Interviewer: An exposed leucine, ringed by nanobody side chains, marks this site on the SWIRM domain of the Arabidopsis thaliana transcriptional adapter ADA2a.

The target is: PRIYSGLDTWDVDGLLGADLLSETEKKMCNETRILPVHYLKMLDILTREIKKGQIKKKSDAYSFFKVEPSKVDRVYDMLVHKGIGDST

The starting nanobody is: EVQLVESGGGLVQPGGSLTLSCAASGSDFSKNILAWYRQAPGKKRELVAGIFPQKTQKYADSVKGRFTISRDNAKNSVYLQMNSLRAEDTAVYYCAVFDLEDGRATHWGQGTLVTVSS

The predicted pose of the binder on its target:
């Protein structure tokens, strides 16, 4: 696998943690230039804080991360579509 | 310093069940993703199941509904319950720990062989 930061492609296949991602998640990570383990850390934090009631909408998530809100939006949307934070 | 020891592998008939265990020593894994991977002869290692610190589970499509991953943080252990075993489940199964802090470390066990055969 290879990564070209700021060049022509971003491909997470073969990187640490990529095996834990669905094809849709890999596609999102490739589009947003997020490393698989960083994505997994974001998912863990979001899942925990949603379960606690600290995050109820997308914008509540921004203060938990130091990345662009647009990347947080993409990860949040992924989590909602997957239902990961809906374990009631 | 970190050691992972798998156990529970063996020979089992199609349709049978096994429980794999992985005990960790040398650190507290309660904050890490724990996973089971497998590798059949001549094939690439593949994810079987993963379990997050918040106990969210992920499964390969090929094992959904048949395998269950669980963790016991007090015993620093992860388990894989395998039911309805098929010949294609034959592989060496590996326990893995993913450190989420900075994404630099994965720790692997030595593997335990599962053979599903008549």
């Amino acid at each position: 696998p290879r990564i070209y930061s700021g060049l022509d492609t971003w491909d997470v296949d073969g990187l640490l943690g990529a095996d834990l991602l669905s094809e849709t998640e890999k596609k999102m990570c490739n589009e947003t230039r997020i490393l698989p383990v960083h994505y997994l850390k974001m998912l863990d934090i979001l899942t925990r804080e949603i379960k606690k009631g600290q995050i109820k909408k997308k914008s509540d998530a921004y203060s938990f991360f130091k990345v662009e809100p647009s990347k947080v939006d993409r990860v949040y949307d992924m989590l909602v579509h997957k239902g990961i934070g809906d374990s009631t | 310093e970190v050691q992972l020891v798998e156990s529970g592998g063996g020979l089992v008939q199609p349709g049978g069940s096994l429980t794999l265990s992985c005990a960790a020593s040398g650190s507290d894994f309660s904050k890490n993703i724990l996973a089971w991977y497998r590798q059949a002869p001549g094939k690439k290692r593949e994810l079987v199941a993963g379990i997050f610190p918040q106990k969210t589970q992920k499964y390969a499509d090929s094992v959904k509904g048949r395998f269950t991953i669980s963790r016991d943080n007090a015993k620093n252990s992860v388990y894989l319950q395998m039911n309805s075993l098929r010949a294609e489940d034959t592989a060496v199964y590996y326990c893995a720990v993913f450190d989420l802090e900075d994404g630099r470390a994965t720790h692997w066990g030595q593997g335990t062989l599962v053979t599903v055969s008549s």

How do they meet?

Designer: That leucine is the target's Leu20, touched by binder residues Ile33, Leu47, Lys58 and Phe98. The binder's CDR2 and CDR3 loops also reach the target helix carrying Leu40, Lys41 and Asp44. Numbering is sequential along each chain, not an antibody scheme. Every structure and outcome here is predicted, not measured.

Interviewer: What do Ile33→Trp, Gln54→Glu and Leu100→Val do to the binder?

Designer: They are expected to hurt. Originally, Ile33 in CDR1 rests against target Leu20 and Leu40, and Gln54 in CDR2 against target Arg48. The variant has no reliable placement. Tryptophan may be too bulky, but the mutations can't be judged separately.

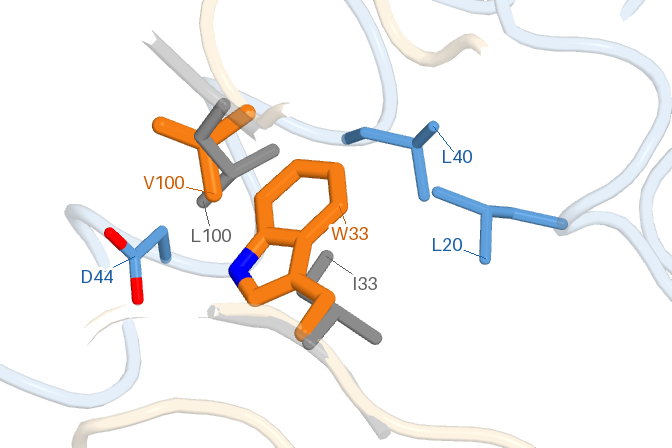
Ile33→Trp and Leu100→Val, old side chains gray and new ones orange, with target Leu20, Leu40 and Asp44 in blue. Each close-up shows one of several predicted models, with close polar atoms joined by dashes; the text counts only contacts that most of the models share.

Interviewer: And Ile33→Leu, Gln54→Glu and Thr56→Asp?

Designer: This variant is also expected to hurt. Its docking is uncertain, leaving no new contacts to interpret. Conceivably, the added acids in CDR2 repel the target's Asp44.

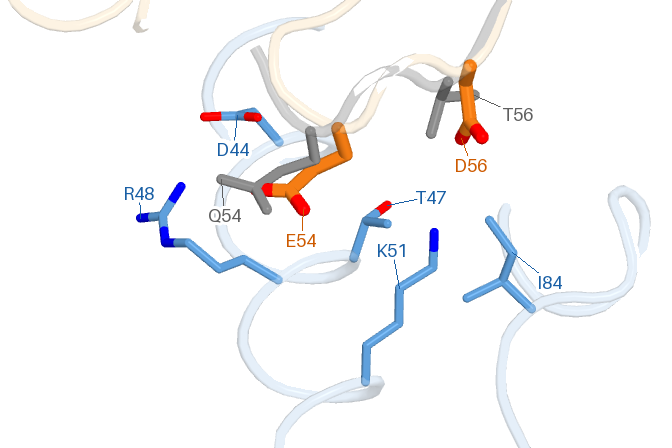
Gln54→Glu and Thr56→Asp with target Asp44, Thr47, Arg48 and Ile84.

Interviewer: What about Leu100→Ala, Gly103→Trp and Thr106→Leu in CDR3?

Designer: They are expected to hurt, so the starting design stays. Thr106 originally lies against target Leu16, while Leu100 and Gly103 only graze the target. No dependable arrangement emerges afterward, and the cause is unclear.

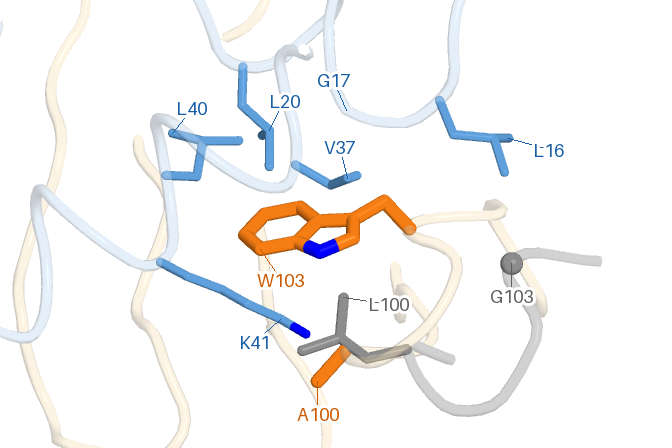
Gly103→Trp and Leu100→Ala with target Leu16, Val37, Leu40 and Lys41.

Interviewer: Thr106→Arg alone?

Designer: That is expected to help, giving the best design so far. Both side chains touch target Leu16, and binder Phe98 loses target Gly17, so contacts don't explain the gain. Arginine's positive charge plausibly suits the target's nearby Asp19.

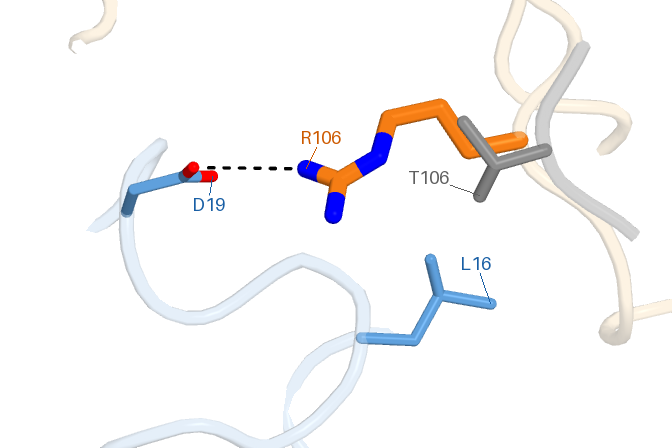
Thr106→Arg with target Leu16 and Asp19.

Interviewer: What does Gln54→Ser do on that background?

Designer: It is expected to make little difference and isn't kept. Serine preserves glutamine's contact with target Thr47 and adds hydrogen bonding to target Asp44, partly through backbone. Meanwhile, binder Phe98 trades target Leu20 for Gly17, so gains and losses may cancel.

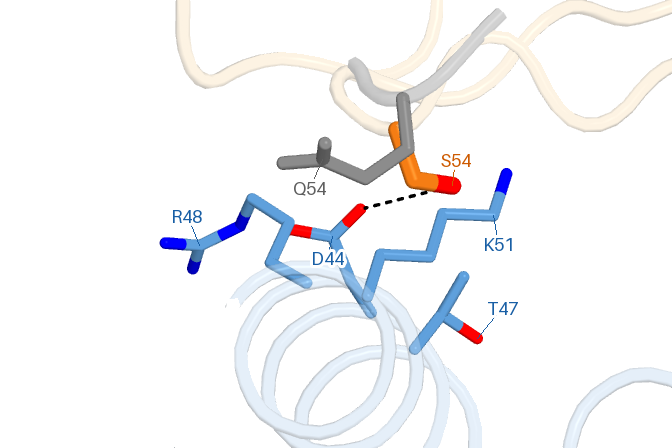
Gln54→Ser with target Asp44, Thr47, Arg48 and Lys51.

Interviewer: How about Phe52→Tyr, Leu100→Tyr and Arg104→Leu?

Designer: Together they are expected to hurt. On the target, Tyr52 adds contact with Asp44, Tyr100 leaves Leu40 and Asp44 for Val37 and a hydrogen bond to Lys41, and Leu104 reaches Leu35 and Val37. But the binder shifts, and its Ile33 and Phe98 come off target Leu20. Uncovering that leucine may outweigh the additions.

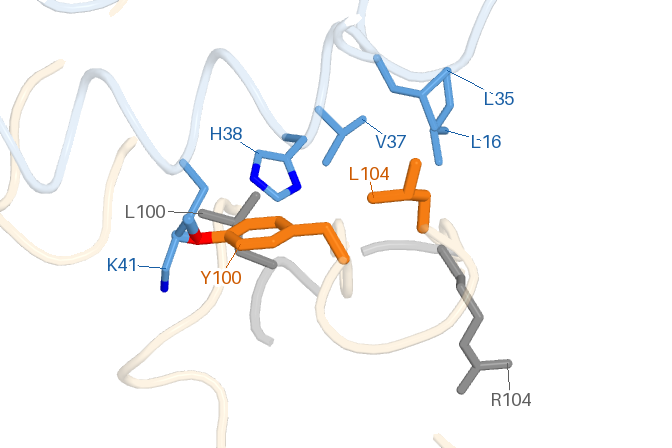
Leu100→Tyr and Arg104→Leu with target Leu35, Val37 and Lys41.

Interviewer: And Gln54→Trp, Phe98→Ser and Arg106→Val?

Designer: These are expected to hurt badly. The old residues cover target Thr47, Leu16 and Leu20, whereas the variant can't be placed with confidence. Small, polar serine probably covers leucines poorly, though the other mutations may share the blame.

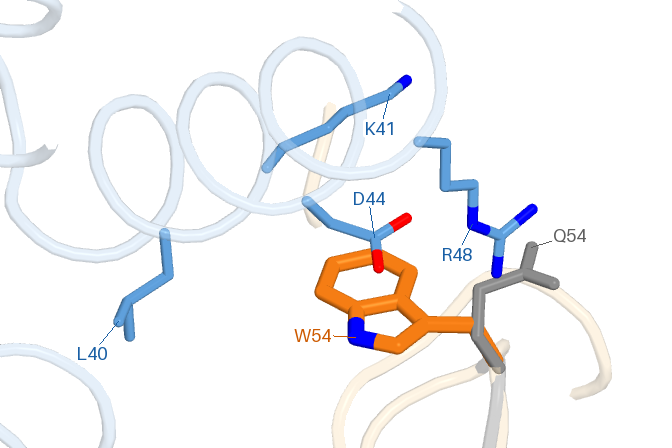
Gln54→Trp with target Leu40, Lys41, Asp44 and Arg48.

Interviewer: What about Phe52→Leu, Thr56→Ile and Lys58→Val in CDR2?

Designer: They are expected to help, and all carry forward. Leu52 keeps target Leu40 and adds Leu43. Where threonine has no lasting partner, Ile56 nestles against target Thr47, Leu79, Lys82 and Ile84. Val58 only brushes target Leu20, lysine's former partner. The binder shifts, giving up some contacts while its Gln54 gains backbone hydrogen bonds to target Asp44 and Lys51. Burying more nonpolar surface is a likely benefit, but no mutation is isolated.

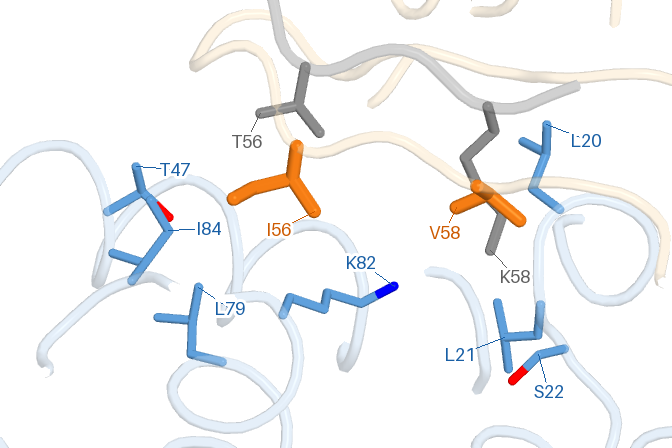
Lys58→Val and Thr56→Ile with target Leu20, Thr47, Leu79, Lys82 and Ile84.

Interviewer: Glu101→Ser?

Designer: Little change is expected, and glutamate stays. This CDR3 position loses its salt bridge to target Lys41 but retains the backbone hydrogen bond, suggesting the charge pair contributes little here.

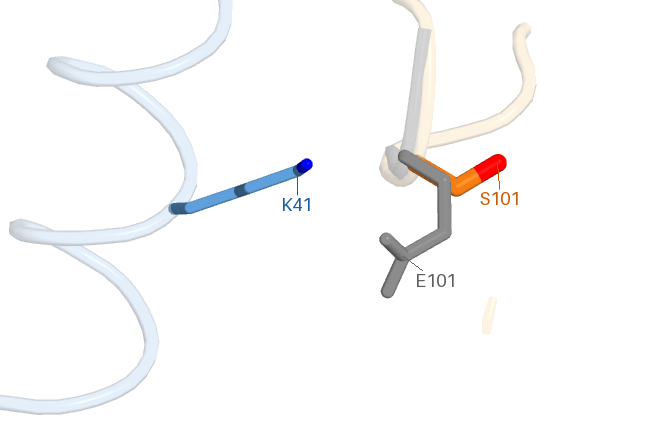
Glu101→Ser with target Lys41.

Interviewer: How do Phe29→Val, Gln54→Ser and Phe98→Leu fare?

Designer: They are expected to be roughly neutral and aren't adopted. Position 29 has no steady target contact either way. Ser54 adds a hydrogen bond to target Asp44 but drops Arg48, and Leu98 touches target Leu20 as phenylalanine does. Losses elsewhere, including binder Ile33 leaving that leucine, may offset any gain.

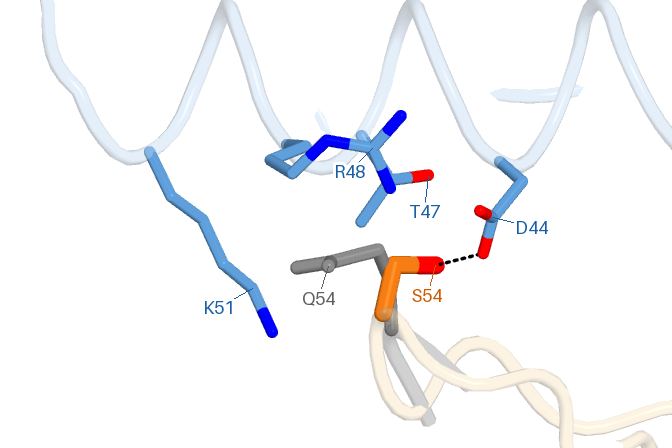
Gln54→Ser with target Asp44, Thr47, Arg48 and Lys51.

Interviewer: And Gln54→Ser with Glu101→Asp and Ala105→Ser?

Designer: This combination is expected to help and becomes the best design so far. Ser54 again adds its bond to target Asp44, Asp101 keeps only the salt bridge to target Lys41, and Ser105 skims target Leu16. As the binder shifts, its Ile33, Tyr37 and Phe98 recover interactions with target Leu40, Asp19 and Leu16 respectively, although Leu52 and Ile56 lose some packing. Since Ser54 alone is neutral on an earlier background, the benefit may depend on the combined fit.

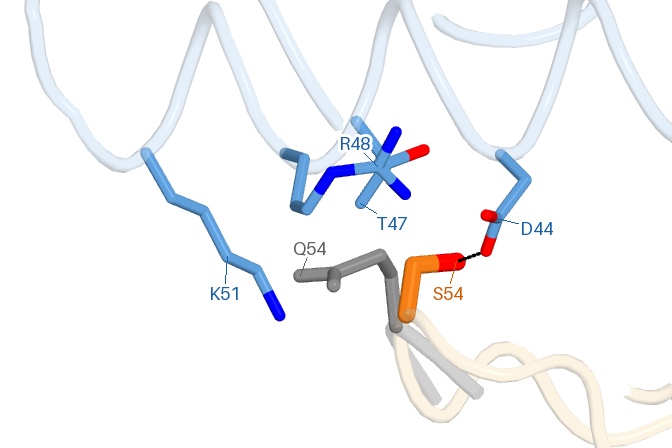
Gln54→Ser alongside target Asp44, Thr47, Arg48 and Lys51.

Interviewer: What about Leu34→Met, Pro53→Ile and Phe98→Leu?

Designer: They are expected to help, and all are kept. Ile53 maintains proline's packing against target Asp44 and adds a backbone hydrogen bond, plausibly because isoleucine has the amide hydrogen that proline lacks. Neighboring Leu52 regains target Leu40 and Leu43. Leu98 holds target Leu16 but releases Leu20, and position 34 stays off the interface. The new bond is a tempting explanation, but no variant separates it out.

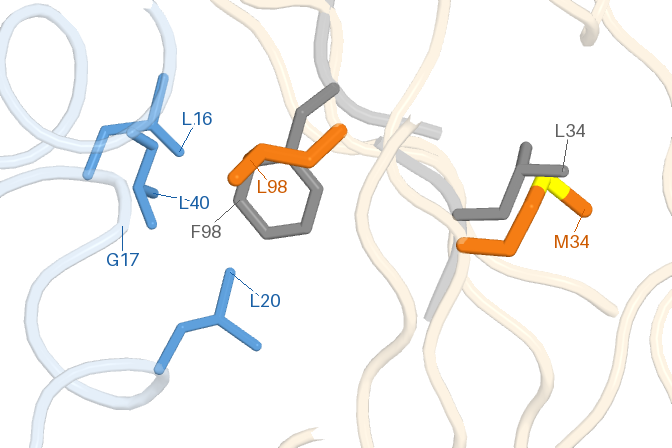
Phe98→Leu and Leu34→Met with target Leu16, Gly17, Leu20 and Leu40.

Interviewer: Ser54→Ala, Val58→Arg and Arg104→Ala?

Designer: That variant is expected to hurt. Ala54 keeps the backbone bond to target Asp44 but loses the hydroxyl's bond. Arg58 swaps packing against target Leu20 for a bond to its backbone and a salt bridge to target Glu25, while approaching the target's positive Lys82. Ala104 gains target Val37, but binder Ile33 and Leu98 lose target Leu20 and Leu16. Repulsion, lost packing and the missing hydroxyl could each contribute.

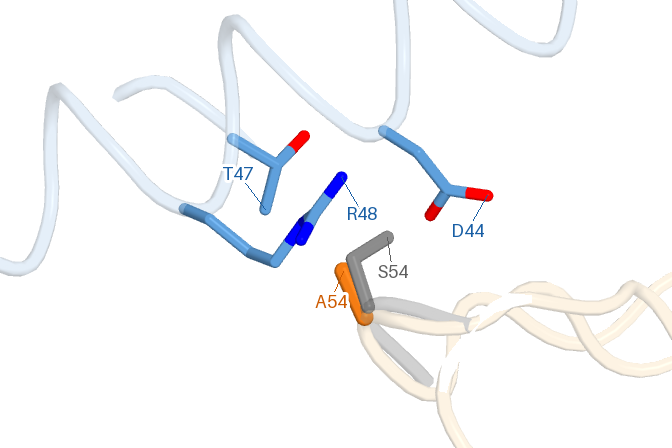
Ser54→Ala with target Asp44, Thr47 and Arg48.

Interviewer: And Phe29→Val, Asp99→Glu and Arg106→Glu?

Designer: They are expected to hurt slightly. Neither Val29 nor Glu99 engages the target steadily. Glu106 still touches target Leu16 but forfeits the salt bridge that Arg106 by now makes with target Asp19, which may explain the small cost.

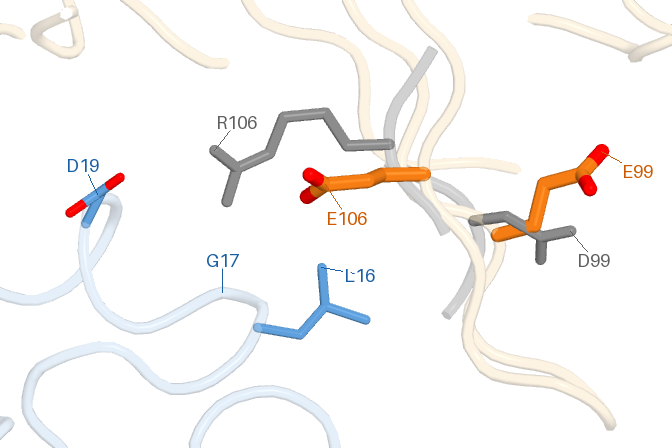
Arg106→Glu and Asp99→Glu with target Leu16, Gly17 and Asp19.

Interviewer: Which design comes out best?

Designer: The one carrying Leu34→Met, Phe52→Leu, Pro53→Ile, Gln54→Ser, Thr56→Ile, Lys58→Val, Phe98→Leu, Glu101→Asp, Ala105→Ser and Thr106→Arg. It is predicted to be far better than the start, with a confidently modelled interface.

Its sequence is: EVQLVESGGGLVQPGGSLTLSCAASGSDFSKNIMAWYRQAPGKKRELVAGILISKIQVYADSVKGRFTISRDNAKNSVYLQMNSLRAEDTAVYYCAVLDLDDGRSRHWGQGTLVTVSS

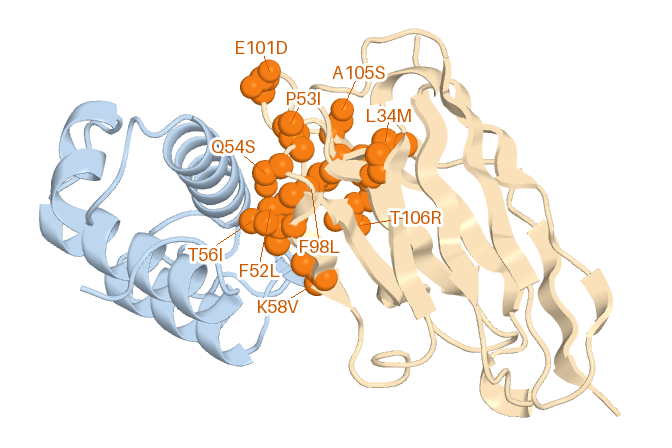
The final complex, target pale blue and binder pale orange, with side chains that differ from the start as orange spheres.

Interviewer: So what does this target want from a binder?

Designer: The predictions favor aliphatic side chains over its nonpolar patches: binder Ile33 and Val58 on target Leu20, Leu52 and Leu100 around target Leu40, Leu98 on target Leu16, and Ile56 against target Lys82 and Ile84.

They also favor polar partners for its charges. Target Asp44 takes backbone hydrogen bonds from binder positions 53 and 54, plus a small hydroxyl side chain at 54. Target Asp19 pairs with the binder's framework Tyr37 and with Arg106. An acid at binder 101 meets target Lys41, though that charge appears dispensable.

The cautions come from combined mutations, so they are tentative: avoid added acids at binder 54 and 56, large aromatics at 33 and 100, serine at 98, and arginine at 58 near target Lys82.